# Mutating a minibinder against a MafI family immunity protein

The target was a MafI family immunity protein from Burkholderiales.

Target sequence: MSNRTLIERIESGLADIRAGKISARTFAEIVRNNGRALEGMPYALIREFELLALELEIADWYVEDGFSPELAPLLVKTQAWLAMLPRDV

Starting minibinder sequence: SLSFLLFLASKFEKKVRFLAARAKTEEEKKDALIVAQQGALDVLRAIKASRDADDDDDDDDDERRRRLRRFVFEEIPEMERELFQ

Structure prediction before any mutation:
């Protein structure tokens, strides 16, 4: 599977969570599973998505425990991370 | 049990503090943060699994659950702020 296809899956997931169609836990799984399949990734970008996925999953727990998570900053960070990815590799 | 989870949370805190104290590069700091947040998530998952199994769910567990929540949601973030800015 090409990097372009994997990135498109993450971008689709980002649009879905912004539209309220999926949970932060589901989006974290999308980021983690597709991010881990990316090839040619610098370690800094690998660390970034692993951390993003963890933060997204913990944000899902905040809602269950009655906290009000700040999801929007995490989604902005995820979008910035996507913009750094090698699409033509 | 929740008492065992509190013990594991204490050991986990010591591991994170050790890694953070020795981290010199931004990459090493991010690695320590990943360990911290993975451990917090593991504790949360274990709490849920214990309640779903209907195991030792009595009134004393409310106090232990509150302490675990404070550890995960308040103490770990405070430690991260102190160690990573």
């Amino acid at each position: 599977m090409s990097n372009r296809t994997l990135i498109e899956r993450i971008e689709s997931g980002l649009a879905d969570i912004r539209a309220g169609k999926i949970s932060a836990r589901t989006f974290a799984e999308i980021v983690r599973n597709n991010g881990r399949a990316l090839e040619g990734m610098p370690y800094a970008l690998i660390r970034e998505f692993e951390l993003l996925a963890l933060e997204l999953e913990i944000a899902d727990w905040y809602v269950e425990d009655g906290f009000s998570p700040e999801l929007a900053p995490l989604l902005v960070k995820t979008q910035a991370w996507l913009a750094m990815l090698p699409r033509d590799v | 049990s929740l008492s065992f989870l509190l013990f594991l949370a204490s050991k986990f805190e010591k591991k994170v503090r050790f890694l953070a104290a020795r981290a010199k590069t931004e990459e090493e700091k991010k690695d320590a943060l990943i360990v911290a947040q993975q451990g917090a998530l593991d504790v949360l998952r274990a709490i849920k699994a214990s309640r779903d199994a209907d195991d030792d769910d009595d009134d004393d567990d409310d106090e232990r659950r509150r302490r675990l929540r404070r550890f995960v949601f308040e103490e770990i973030p405070e430690m991260e702020r102190e160690l990573f800015q």

Nothing here was measured experimentally; all structures and binding effects are computational predictions.

## Trial 1: P77E

P77, in the binder's third helix, had no steady contact with the target. Replacing it with glutamate was computed to be favorable, and this design became the parent.

E77 formed a hydrogen bond to target Y62, while binder F73 stopped touching target D65. The new bond probably helped, though removing a proline from a helix may also have contributed.

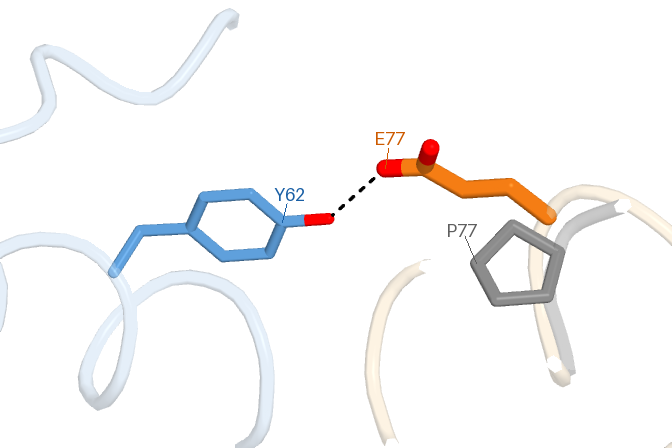
P77E beside target Y62, with the old side chain in gray, the new one in orange and the target residue in blue. Throughout, dashed lines are the polar contacts of just the one model drawn; the discussion ignores those that don't recur across predictions.

## Trial 2: I34R/L41E/E80Q

In the binder's second helix, I34 rested against target L51 and L54, and L41 against target E57 and I58. Binder E80, in the third helix, lay near the like-charged target E55. Predicted binding was much weaker with the three mutations, so the parent was kept.

No reliable pose emerged. Charging two hydrophobic contact residues, one beside an acidic target residue, probably outweighed any relief from neutralizing E80.

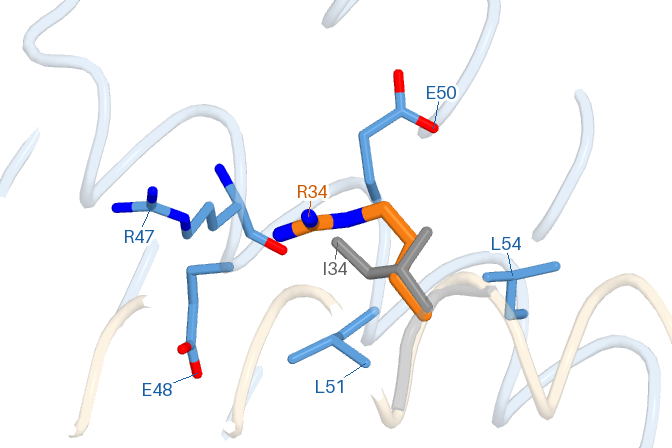
I34R overlaid on the parent's pose, near target R47, E48, E50, L51 and L54.

## Trial 3: L44F/R69D

Binder L44 touched target W61, and binder R69 lay against target D65 and formed a salt bridge with it. This pair of mutations was computed to be strongly unfavorable and was dropped.

The variant could not be placed with confidence. Aspartate would be expected to repel D65, and phenylalanine might crowd W61, but the trial did not separate these effects.

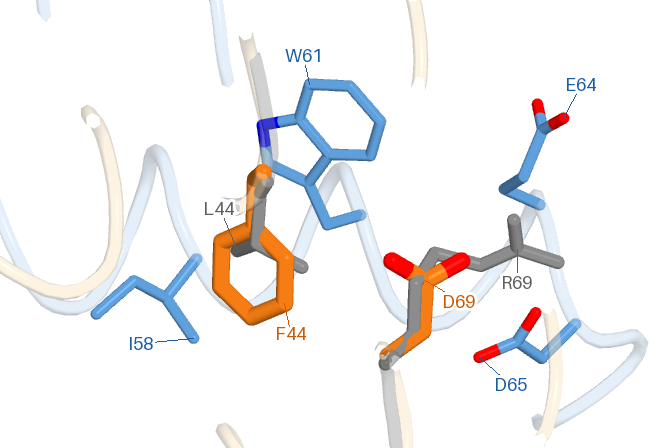
R69D and L44F overlaid on the parent's pose, with target I58, W61, E64 and D65.

## Trial 4: E27R/I34E

The parent's E27 made a salt bridge with target R47, while its I34 covered target L51 and L54. Predicted affinity was far lower after the mutations, and neither was retained.

The binding geometry was uncertain. Plausibly, R27 turned an attraction to R47 into repulsion, while E34 put a carboxylate against leucines that could not compensate for its loss of water.

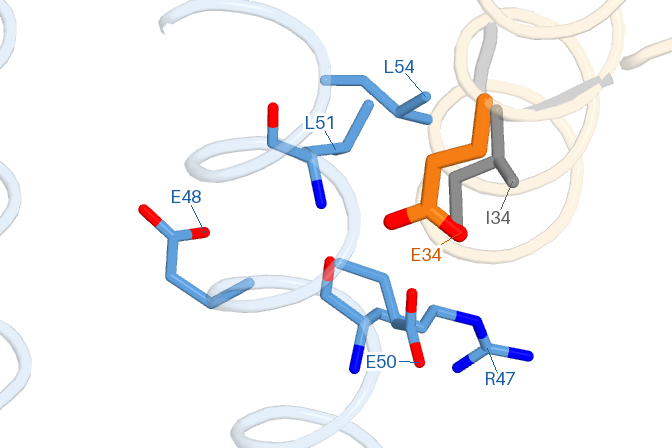
I34E superimposed on the parent's pose, among target R47, E48, E50, L51 and L54.

## Trial 5: Q38F/R66H

Binder Q38 only grazed target L54, and binder R66 made similarly light contact with target D65. Mutating both gave much weaker predicted binding, leaving the parent unchanged.

There was no dependable pose, and such marginal contacts do not explain so large a loss.

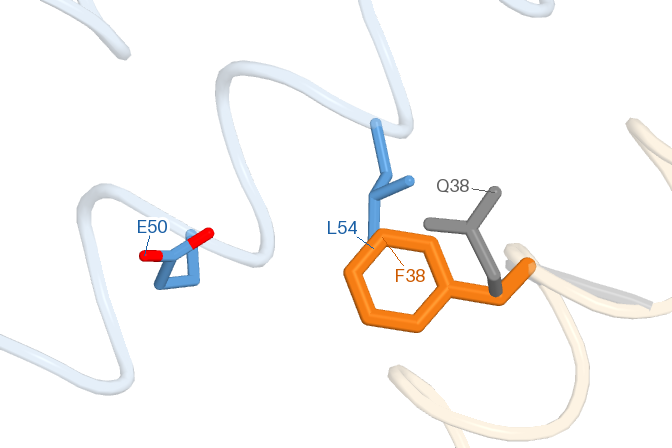
Q38F laid onto the parent's pose, beside target E50 and L54.

## Trial 6: R69E

This mutation reversed the charge of binder R69, the salt-bridge partner of target D65. It was computed to be highly unfavorable and was discarded.

Although the new contacts could not be assigned, the loss belonged to position 69 alone. The likely cause was replacing an attractive pair with two neighboring negative charges, which would also fit the earlier variant containing R69D.

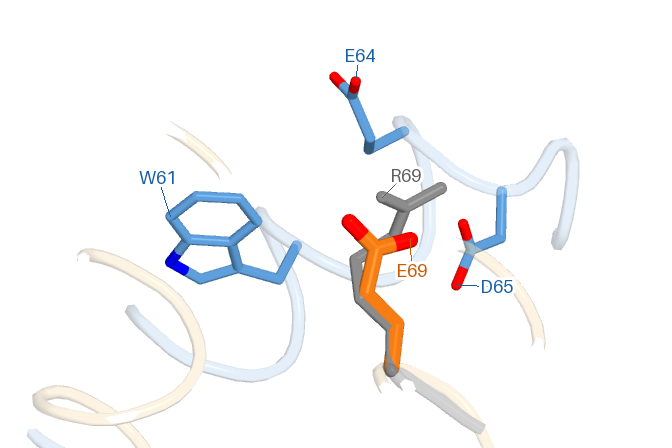
R69E overlaid on the parent's pose, near target W61, E64 and D65.

## Trial 7: E27R/R70A/F73V

Binder E27 paired with target R47, binder R70 leaned on target F67, and binder F73 sat against target W61 and Y62. The triple mutant had far lower predicted affinity and did not replace the parent.

No convincing complex was obtained. Alanine and valine may have been too short to reach the target's aromatic rings, and the charge reversal near R47 could have added to the loss.

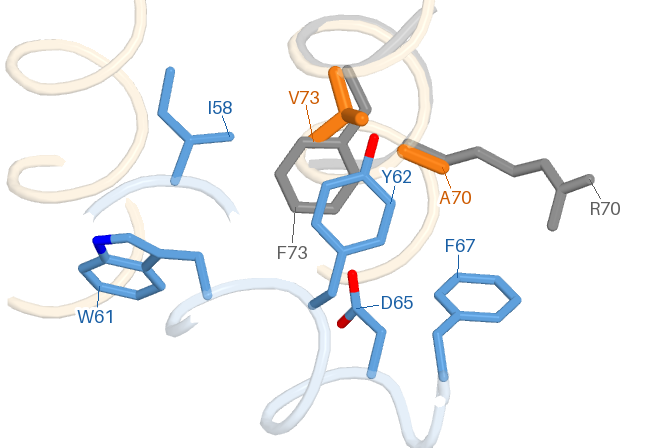
F73V and R70A laid onto the parent's pose, with target I58, W61, Y62, D65 and F67.

## Trial 8: K48V/R70L

Both original binder residues contacted aromatic side chains, K48 at target W61 and R70 at target F67. With valine and leucine in their places, predicted binding was much weaker, and the parent stayed.

The pose was unresolved. Lysine can lay its long chain and positive charge against a tryptophan, which short, branched valine cannot reproduce. That was one possible explanation, but neither mutation was tested alone.

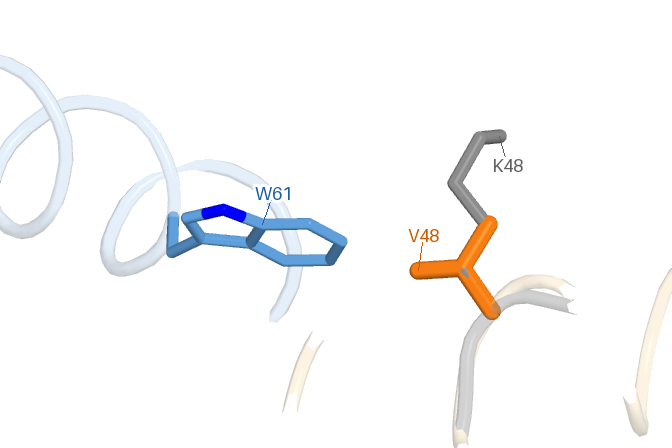
K48V superimposed on the parent's pose, next to target W61.

## Trial 9: R45W/K48L/F73S

In the parent, R45 formed a salt bridge with target E57, K48 touched target W61, and F73 met target W61 and Y62. The combination was computed to be very unfavorable and was set aside.

No trustworthy arrangement was found. Removing two positive charges from a helix facing an acidic surface could have hurt, as could exchanging an aromatic ring for a small hydroxyl group.

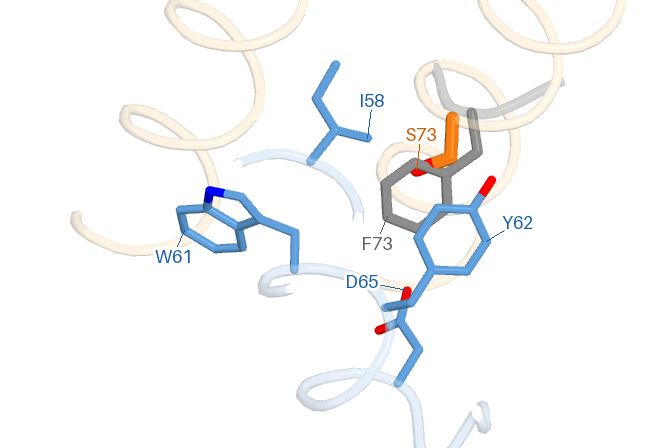
F73S overlaid on the parent's pose, near target I58, W61, Y62 and D65.

## Trial 10: F73E

Here only binder F73, the neighbor of target W61 and Y62, was mutated. Predicted affinity was much lower with glutamate, so phenylalanine remained.

The variant had no well-defined binding mode. It presumably lost aromatic packing while bringing a negative charge near target D65. A need for a large nonpolar side chain here would also fit the variants containing F73V and F73S.

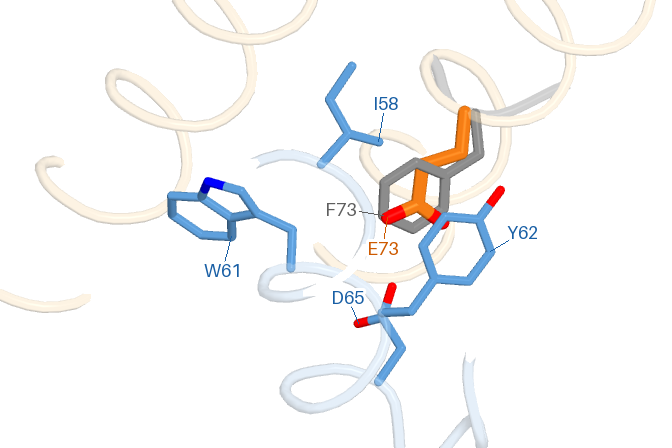
F73E laid onto the parent's pose, with target I58, W61, Y62 and D65.

## Trial 11: E27P/L41S

Along the binder's second helix, E27 paired with target R47 and L41 contacted target E57 and I58. These mutations made predicted binding far weaker and were not carried forward.

The interface could not be modelled reliably. Proline would remove the salt bridge and might disturb the helix, while serine would offer I58 little hydrophobic surface.

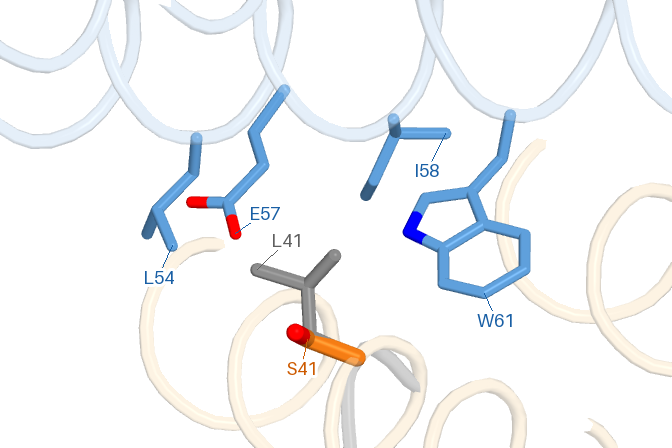
L41S superimposed on the parent's pose, among target L54, E57, I58 and W61.

## Trial 12: I34L

Binder I34, which lay against target L51 and L54, was exchanged for its isomer leucine. The swap was computed to be strongly unfavorable, and isoleucine was kept.

No reliable pose was available to explain this. Because size and hydrophobicity hardly changed, shape was the likely issue: isoleucine branches closer to the backbone and may have fitted the two target leucines more closely.

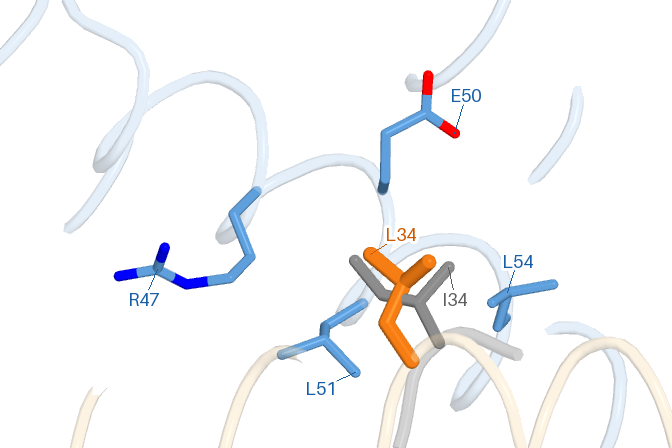
I34L with target R47, E50, L51 and L54.

## Trial 13: L44K

Lysine replaced binder L44, which had rested on target W61. The result was a far lower predicted affinity, so the parent was retained.

The mutant's placement was uncertain. Lysine can interact well with tryptophan, but this position apparently favored leucine's compact nonpolar surface, perhaps because a charge here would be partly buried.

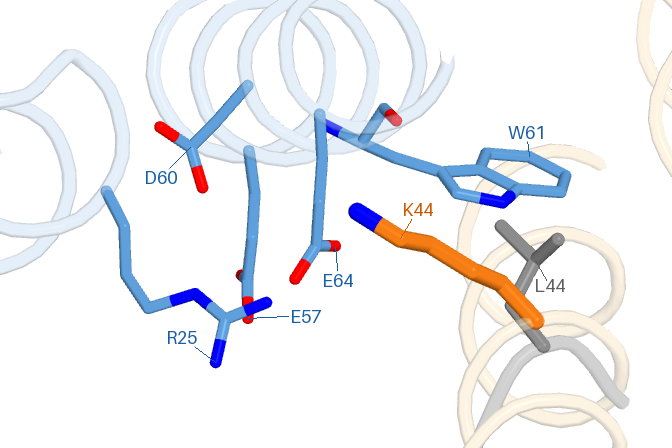
L44K with target R25, E57, D60, W61 and E64.

## Trial 14: Q37K/K48R

Binder Q37 lay across target L54 and I58, and binder K48 contacted target W61. Predicted binding was much stronger with the two mutations, and this design became the parent.

K37 kept both contacts and added packing and a salt bridge with target E55. R48 stayed against W61 and gained a salt bridge with target E64, despite approaching the positive target R25. Both side chains seemed to preserve packing while reaching an acidic partner, although their separate contributions were unknown.

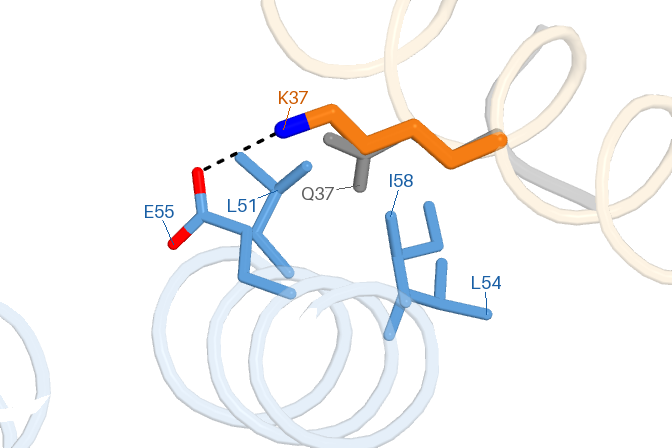
Q37K beside target L51, L54, E55 and I58.

## Trial 15: Q38R/D54A/R70L

In the new parent, Q38 touched target L54, R70 touched target F67, and the loop residue D54 had no consistent target contact. Together the mutations were computed to be favorable, and all three were carried forward.

R38 remained against L54 and formed a salt bridge with target E50, though it also lay near the like-charged target R36. L70 maintained the F67 contact, binder A54 still had no steady partner, and a salt bridge between binder R51 and target E64 was lost. The E50 pairing was a plausible source of the gain, but no mutation was isolated. R70L had also appeared in trial 8, showing that a rejected combination can contain a mutation that is tolerated in another setting.

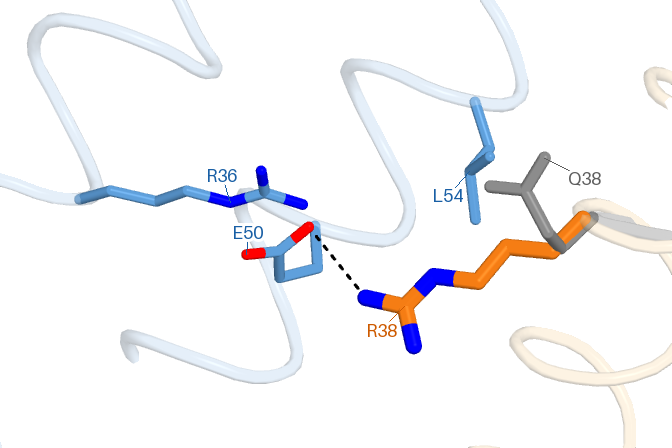
Q38R beside target R36, E50 and L54.

## Trial 16: I34W/R69N/F73V

Binder I34 now contacted target R47, L51 and L54. Binder R69 touched target W61 and paired with target D65, while binder F73 met target W61 and Y62. Predicted affinity was much lower after these mutations, and they were rejected.

No credible pose was found. Tryptophan may have been too bulky at position 34, asparagine could not form the salt bridge, and valine probably covered less of the aromatic patch.

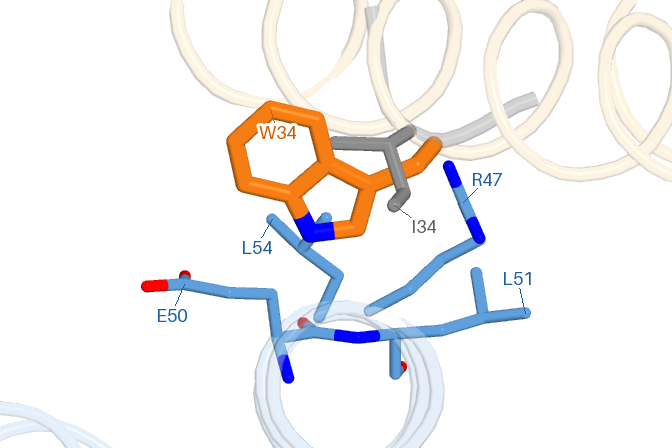
I34W overlaid on the parent's pose, near target R47, E50, L51 and L54.

## The final design: Q37K/Q38R/K48R/D54A/R70L/P77E

The best design came from trial 15 and included the mutations from trials 1 and 14. Its predicted binding was much stronger than that of the starting design, and its interface was modelled with confidence.

Final sequence: SLSFLLFLASKFEKKVRFLAARAKTEEEKKDALIVAKRGALDVLRAIRASRDAADDDDDDDDERRRRLRLFVFEEIEEMERELFQ

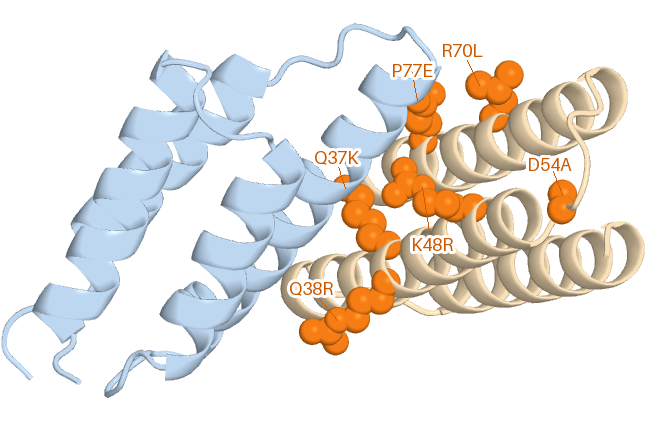
The whole final complex, with the target in pale blue, the binder in pale orange and the side chains that differ from the start as orange spheres.

## What this target wants from a binder

The predictions favored a closely fitted nonpolar center, supplied by the binder's second and third helices. Binder I34 covered target L51 and L54, binder L44 met target W61, and binder F73 lay against target W61 and Y62. Single mutations supported the importance of all three, with even leucine disfavored at position 34. Binder L41 on target I58 probably belonged to this group, though it was only mutated in combinations.

Around that center, the predictions favored long, positive side chains reaching the target's acidic residues. Binder K37, R38, R45 and R48 paired with target E55, E50, E57 and E64, respectively, and binder R66 and R69 both paired with target D65. Of these positions, only 69 was tested alone. Acidic binder residues suited sites with a matching partner, as with D31 at target R47 and E77 at target Y62.

The computed results argued against putting charges into the nonpolar center, shrinking or reshaping its side chains, or placing an acidic residue opposite target D65. The favored designs left that center intact and added salt bridges or a hydrogen bond around it.